The target is an ASCH domain-containing protein from Mesangiospermae.

Target sequence: MHQPWASLLVHGIKRVEGRSWPSPITGRLWIHAASKVPDPDTIKAMEDFYREIYALNGITQIEFPDHYPVSRLLGCVEVVGCVRSQELVCWEDVPESVRLEGLTDFCWLCENPQKLVVPFEMRGYQGVYNLERRIYDGAVRGLSPIQGPLPVKFPLPDPRDPFSLKPGSLTFGSSKSAVQKNPKCYSSNSRGSSCSYSVFKERP

Starting nanobody, numbered sequentially along the chain: EVQLVESGGGLVQPGRSLTLSCAASGFTISNRPMGWYRQAPGKQRELVAAIVNGNTYYADSVKGRFTISRDNAKNSIYLQMNSLRPEDTALYYCAAEDDDEDDDYWGQGTQVTVSS

Predicted structure:
Amino acid sequence: MHQPWASLLVHGIKRVEGRSWPSPITGRLWIHAASKVPDPDTIKAMEDFYREIYALNGITQIEFPDHYPVSRLLGCVEVVGCVRSQELVCWEDVPESVRLEGLTDFCWLCENPQKLVVPFEMRGYQGVYNLERRIYDGAVRGLSPIQGPLPVKFPLPDPRDPFSLKPGSLTFGSSKSAVQKNPKCYSSNSRGSSCSYSVFKERP
Amino acid sequence: EVQLVESGGGLVQPGRSLTLSCAASGFTISNRPMGWYRQAPGKQRELVAAIVNGNTYYADSVKGRFTISRDNAKNSIYLQMNSLRPEDTALYYCAAEDDDEDDDYWGQGTQVTVSS
Repeated sequence: MHQPWASLLVHGIKRVEGRSWPSPITGRLWIHAASKVPDPDTIKAMEDFYREIYALNGITQIEFPDHYPVSRLLGCVEVVGCVRSQELVCWEDVPESVRLEGLTDFCWLCENPQKLVVPFEMRGYQGVYNLERRIYDGAVRGLSPIQGPLPVKFPLPDPRDPFSLKPGSLTFGSSKSAVQKNPKCYSSNSRGSSCSYSVFKERP
Repeated sequence: EVQLVESGGGLVQPGRSLTLSCAASGFTISNRPMGWYRQAPGKQRELVAAIVNGNTYYADSVKGRFTISRDNAKNSIYLQMNSLRPEDTALYYCAAEDDDEDDDYWGQGTQVTVSS
């Protein structure tokens, strides 16, 4: 994962990982920062983005990371499910700031961030991969739980099934009265002509 | 140089079958997230099928009719499309996750036209 997103995720500031594909797992996801040094302007833009969305939930003070290390294992999150962006935007059971993180086709829903007290320098691999057992055992001992500015618990569509939170699982669950309260949920194919720029910078 | 080359598109009648192929060069496809997207004129690009760490995903509109597969020996993925419908008419793209994690790799696309 590239910086600054890798550090924002393990600090619990970022709670949704956007990808072109559904999550292959539910459970612990280890976060490795790629070798690319982040552009200072990108860091500023992303920190400003999170300031704006958290402000919608009344959070005005955010403790951002002091630095954004590269080529290191940073920590882990719990992937609890995956939904489509159009499902997330209609999901009134989660904070508005979380709904505004869903800018890609598939939203990987992340909880319980934990940071390594000492990040490990290691090579990254493509996709989702298993840590070597010795690395895993050492890394687990070095984890420290972190609370972000607004921790989120994603409610399961079926509380008895920990895997019930899948793409398409929420599409009709918001169809009762909630659909009338959020016009964006109706217009998956239509452009809102009256929408000014939201707190988020939409891509053209 | 990474390349993805799609083939197997064409004009077919409704209810017929087609197999799309995507040959990768410049990288090994093993354990790489890969899949098929499609875009019809005037519509947004949509994920049709994907293989991610041995798991498969299908869009609801194609589930039960389309099958994605991977052949590591040929460094290729395939899309078997059965019971084709006019609504399946689109430009079909092969895609793979980038090694640098900046952007995905995309092929040029292969046209599938289903016409009665």

All structures and binding outcomes here are computed, not measured.

## Variant 1: E97Q, D99Y

In the binder's CDR3, E97 forms a salt bridge with target R19 and a hydrogen bond to target Q126, which binder D99 only grazes. With E97Q and D99Y, predicted binding is much weaker. No reliable pose emerges. Losing the salt bridge is a plausible cause, but the added tyrosine could also matter.

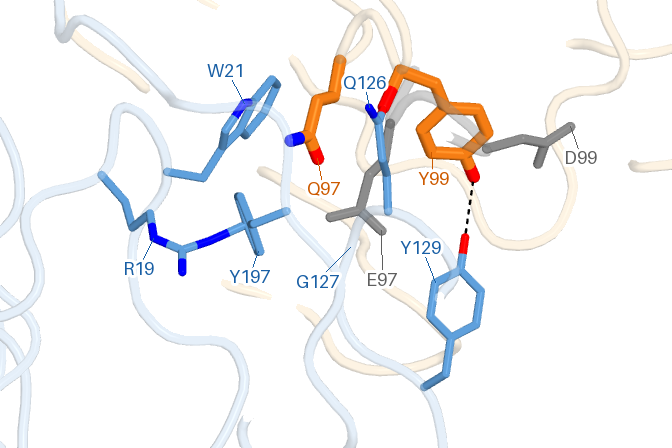
E97Q and D99Y near target R19 and Q126, with old side chains gray, new ones orange and target residues blue. Throughout, dashed lines are the polar contacts of just the one model drawn; the discussion ignores those that don't recur across predictions.

## Variant 2: D102S

D102S replaces a CDR3 aspartate that has no consistent partner. Predicted binding is essentially unchanged. The serine brushes target S193, S194 and C195, and binder E97 loses its hydrogen bond to target Q126. The charge at 102 appears dispensable.

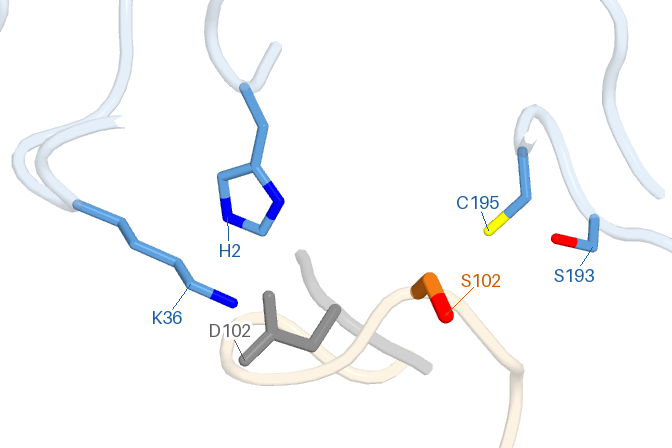
D102S with target H2, S193 and C195.

## Variant 3: Y57R

Y57R replaces a CDR2 ring lying against target P22 and F106. The result is a large predicted loss. The binder has no dependable placement, and this nonpolar patch probably suits a ring better than a flexible, charged chain.

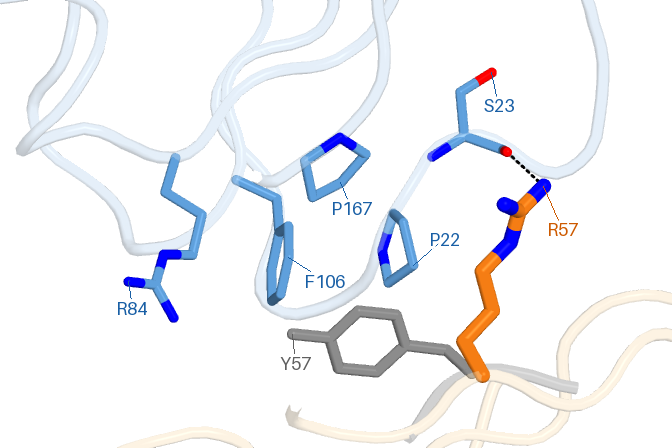
Y57R with target P22 and F106.

## Variant 4: D98T, D102T

D98T and D102T remove CDR3 charges that lack stable target contacts. Predicted binding stays about level. T98 grazes target Q126, T102 meets target R203, and binder E101 gains a salt bridge to target R19. These additions bring no evident benefit, and the starting design remains the current lead.

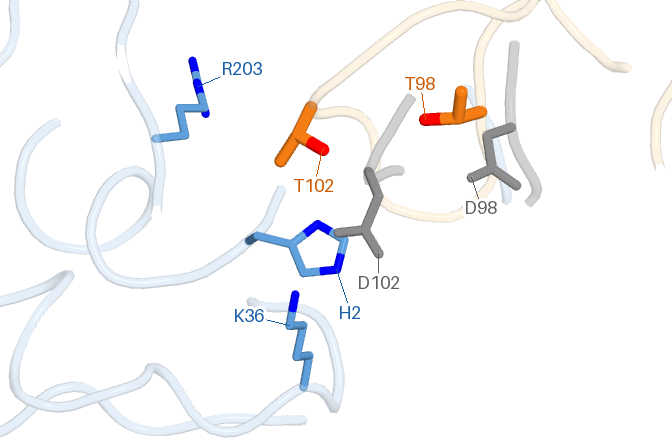
D98T and D102T with target H2, K36 and R203.

## Variant 5: Y57F, E101N, D102F, D104E

Y57F trims the hydroxyl from the ring beside target P22 and F106. In CDR3, E101N alters a residue whose backbone bonds to target H2, D102F replaces an unengaged aspartate, and D104E lengthens a hydrogen-bond partner of target S20.

Predicted binding is improved, and this becomes the current lead. F57 keeps target P22, the N101 backbone bonds to target R19, and F102 rests on target H2 and W5. E104 retains its hydrogen bond while packing against target S20 and W21. Fuller CDR3 packing may help, though no single swap can take the credit.

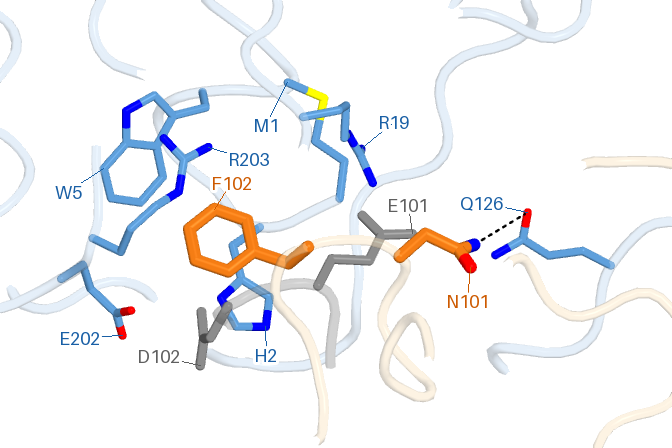
E101N and D102F with target H2, W5 and R19, the old binder overlaid on the new pose.

## Variant 6: F57Y, N101G, F102Y, E104L

F57Y and F102Y add hydroxyls to rings touching target P22 and the H2/W5 patch, respectively. N101G and E104L alter the partners of target R19 and S20. This variant is a poorer predicted binder.

The pose moves, Y102 touches target H2 but not W5, and L104 packs without hydrogen bonding. Binder D100 also loses its backbone bond to target M1. Any of these losses could contribute.

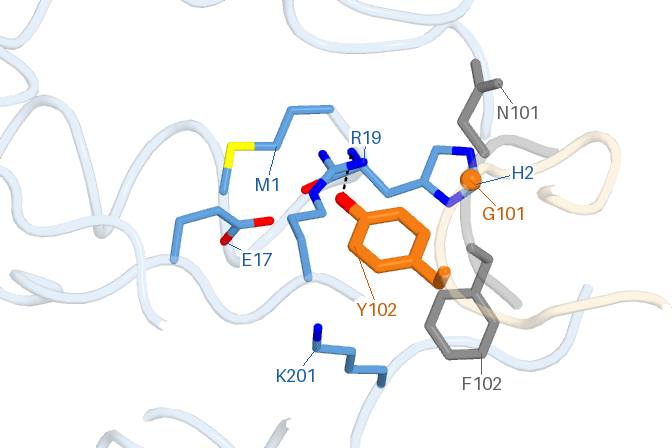
F102Y and N101G with target M1, H2 and R19, the old binder overlaid on the new pose.

## Variant 7: N53L, F102I

N53L changes a CDR2 residue touching target P24, while F102I removes the ring against target H2 and W5. Predicted binding is reduced. L53 reaches target V128 as well as P24, but I102 keeps only target H2, and CDR3 backbone bonds to target M1 and R19 disappear. A loosened CDR3 may outweigh the extra CDR2 packing.

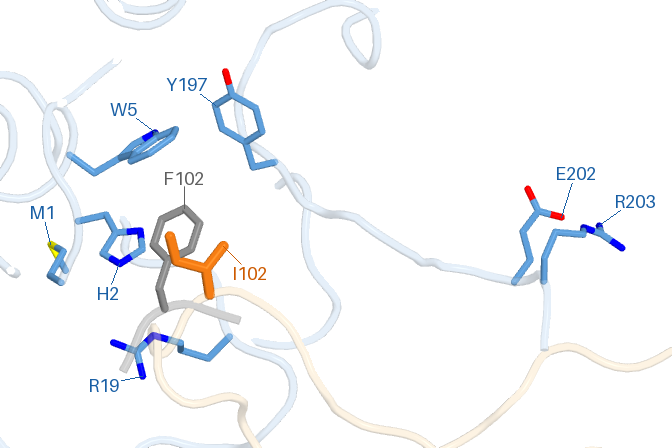
F102I with target H2 and W5.

## Variant 8: P33A, V52L, F57K, N101G

P33A in CDR1, with V52L and F57K in CDR2, alters residues that together cover target W21, P22 and P24. N101G changes the residue bonded through its backbone to target R19. Predicted binding falls sharply. No trustworthy pose remains. Lysine at 57 is a suspect, echoing Y57R, but the swaps cannot be separated.

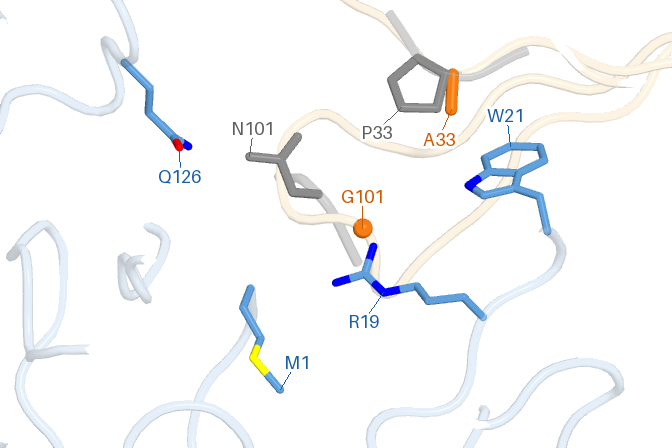
N101G and P33A with target R19 and W21, the variant overlaid on the earlier pose.

## Variant 9: E97T, N101L, F102Q, E104K

E97T removes the salt bridge to target R19, and N101L alters another R19 partner. F102Q replaces the ring on target H2 and W5, while E104K reverses a charge beside target S20 and W21. This is expected to be a far weaker binder. Its placement is uncertain, as in variant 1, which suggests, without proving, that the E97 carboxylate matters.

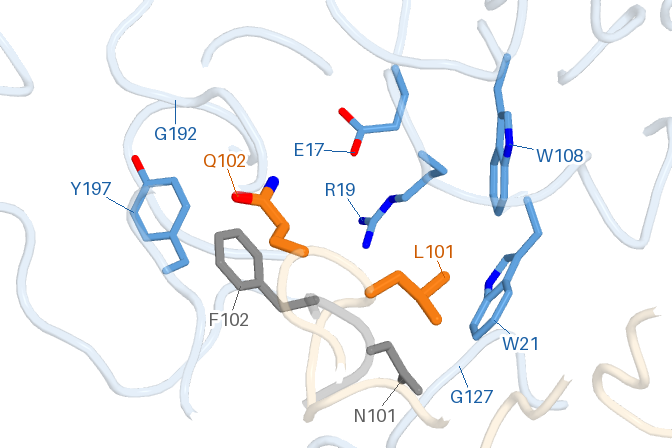
F102Q and N101L with target E17, R19 and W21.

## Variant 10: F57Y, N101G, F102T, E104N

F57Y changes the ring on target P22. N101G, F102T and E104N shrink the CDR3 residues meeting target R19, H2/W5 and S20/W21, respectively. A predicted loss follows.

In the shifted pose, N104 hydrogen bonds to target S20 and W21, but T102 has no lasting contact and binder D100 loses bonds to target M1 and H2. A poorer hold on the target's N-terminus may be responsible.

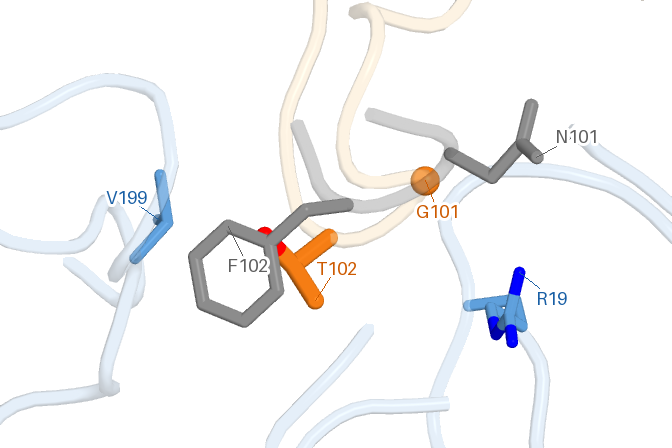
N101G and F102T with target R19 and V199, the old binder overlaid on the new pose.

## Variant 11: T56I

T56I replaces a CDR2 threonine that makes no persistent target contact. Predicted binding is stronger, and the swap joins the current lead.

The pose shifts, with I56 pairing backbone to backbone with target F200 and packing against F200 and E202. Binder L47 also engages target Y197, and binder I51 meets target E202. Isoleucine keeps threonine's strand-friendly branching but is more hydrophobic, so it probably steadies the pairing with this target strand.

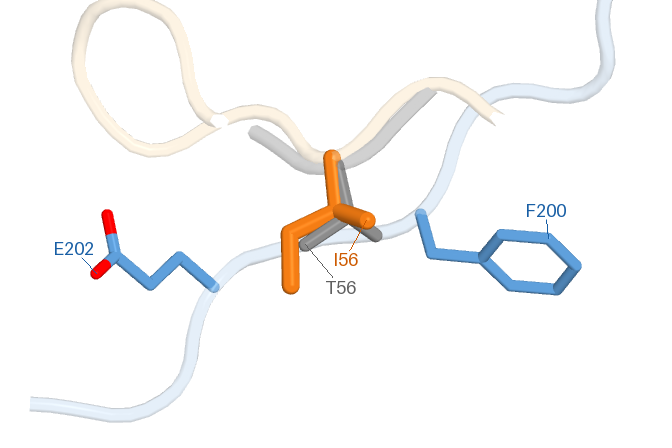
T56I with target F200 and E202, the old binder overlaid on the new pose.

## Variant 12: N55D, I56T

N55D puts a charge on a residue that bonds to the target's P24 backbone and touches its V199. I56T restores threonine beside target F200 and E202. Predicted binding is greatly reduced.

D55 only skims target P24, T56 disengages, and binder L47 lets go of target Y197. This fits the benefit of isoleucine at 56, though the aspartate may add its own penalty.

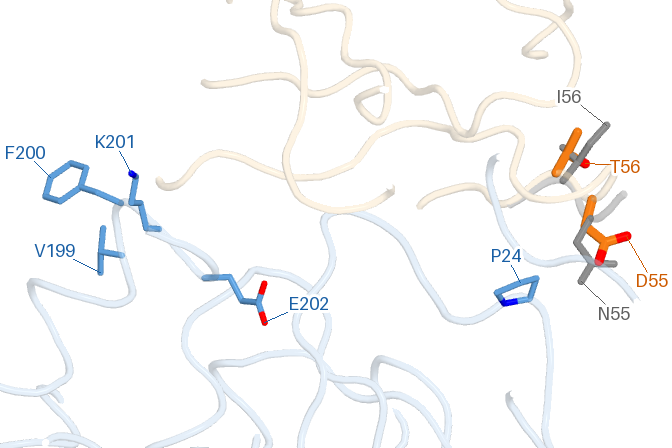
N55D and I56T with target P24, V199, F200 and E202.

## Variant 13: G54N, F102S

G54N adds a side chain where the CDR2 backbone pairs with target E202, and F102S removes the ring on target H2 and W5. Predicted binding hardly changes, so the current lead stays. N54 preserves the pairing, while S102 hydrogen bonds to target H2. Polar contacts may compensate for the lost ring.

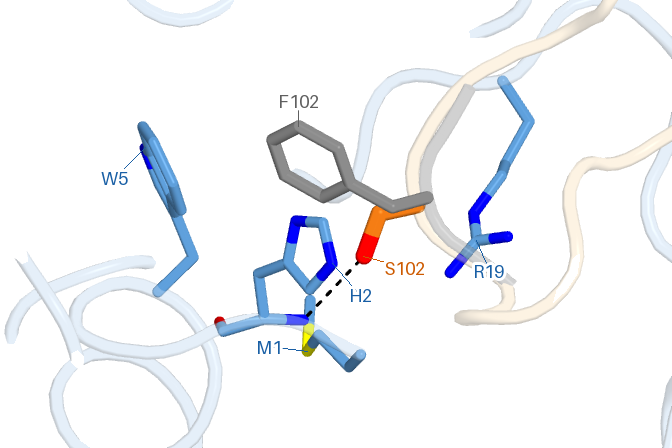
F102S with target H2 and W5.

## Variant 14: P33I, N101H

P33I replaces the CDR1 proline against target W21 and G127. N101H replaces a residue that now bonds to the target's Y125 and G127 backbones as well as its R19. The variant is a much poorer predicted binder.

I33 keeps only target W21, and H101 turns to target W5 and E17. Both swaps give up contact with the target's Y125–G127 loop, a likely cost that cannot be assigned to either alone.

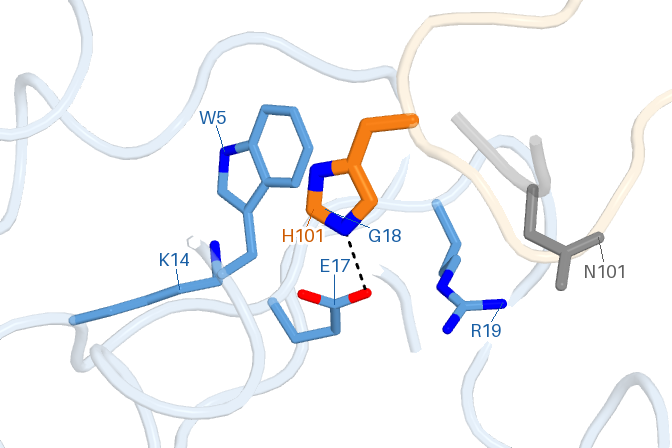
N101H with target W5, E17 and R19, the old binder overlaid on the new pose.

## Variant 15: F102R

F102R puts a positive charge in place of the ring on target H2 and W5. Predicted binding is weaker. R102 keeps target W5 and forms a salt bridge with target E17, but leaves H2 and sits near target K14. Repulsion and lost packing probably outweigh the new bridge.

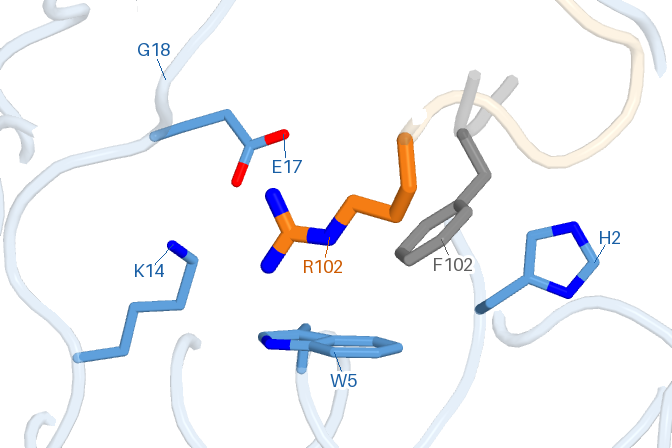
F102R with target W5, K14 and E17.

## Variant 16: N55I, N101Q

N55I replaces the amide contacting target P24 and V199, while N101Q lengthens the one bonded to target Y125 and G127. The pair gives a predicted gain and is carried forward.

I55 lies against target P24. Q101 keeps the bonds to target Y125 and G127, though its backbone no longer bonds to target R19. Binder Y37 and D60 gain hydrogen bonds to target D105 and S198, respectively. Nonpolar packing on the proline may help, but neither swap is tested alone.

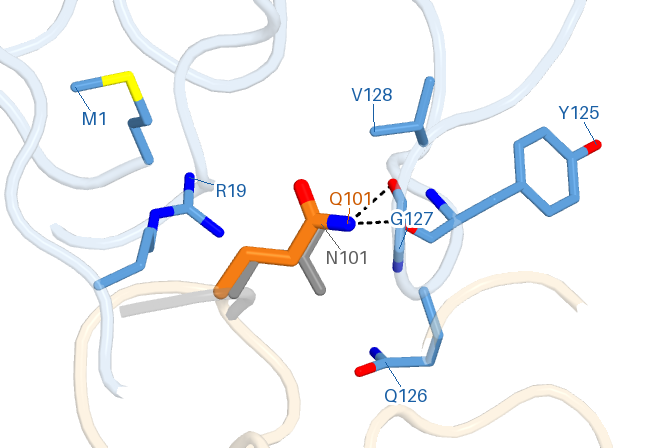
N101Q with target Y125, Q126 and G127.

## Variant 17: V52E

V52E replaces a CDR2 valine nestled against target W21 and P24. Predicted binding is far weaker. E52 instead contacts target G127 and V128, bonding to the latter's backbone, while binder R32, I51 and N53 lose packing contacts. The nonpolar patch likely accommodates a carboxylate poorly.

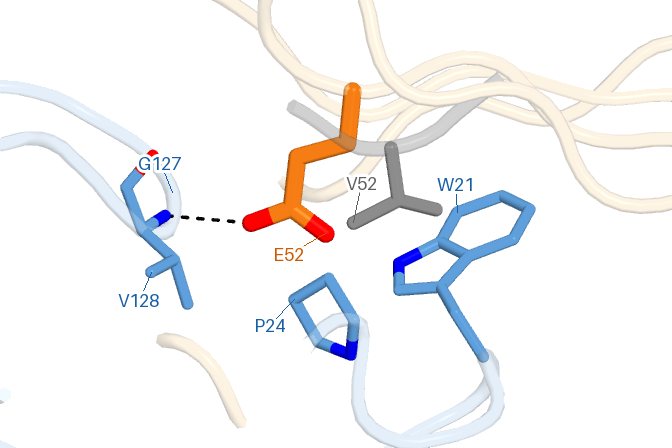
V52E with target W21, P24, G127 and V128.

## The resulting design

Variant 16 is the best overall and is expected to be a much stronger binder than the start. It carries N55I, T56I, Y57F, E101Q, D102F and D104E.

Final sequence: EVQLVESGGGLVQPGRSLTLSCAASGFTISNRPMGWYRQAPGKQRELVAAIVNGIIFYADSVKGRFTISRDNAKNSIYLQMNSLRPEDTALYYCAAEDDDQFDEYWGQGTQVTVSS

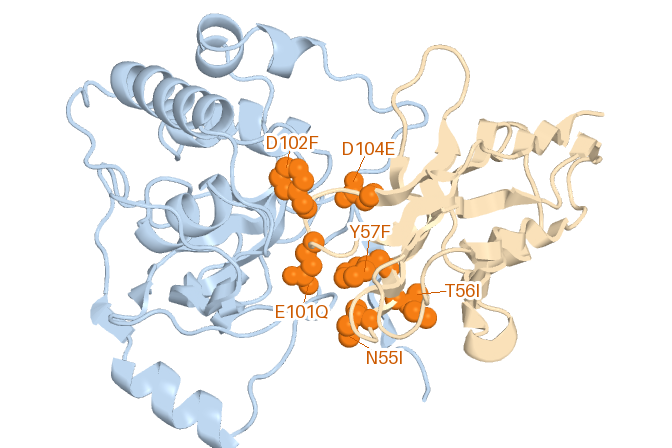
The final complex, with the target pale blue, the binder pale orange and side chains that differ from the start as orange spheres.

## What the predictions favor

The predictions favor nonpolar cover for target W21, P22 and P24, supplied by binder P33, V52, I55 and an aromatic ring at 57. They also favor backbone pairing along target S196–E202 through binder positions 54, 56, 58 and 60. Isoleucine at 56 is the only gain traced to a single swap.

In CDR3, the preferred designs keep E97 against target R19, D100 against target M1 and H2, an amide at 101 for the target's Y125 and G127 backbones, and E104 beside target S20. These preferences rest on modelled contacts and combined swaps. Position 102 is more permissive, with phenylalanine or serine able to engage target H2.

The predictions argue against positive charge at binder 57 or 102 and negative charge at 52, and less certainly against removing the acid at 97. A new salt bridge or hydrogen bond does not by itself improve predicted binding, especially when it displaces existing packing.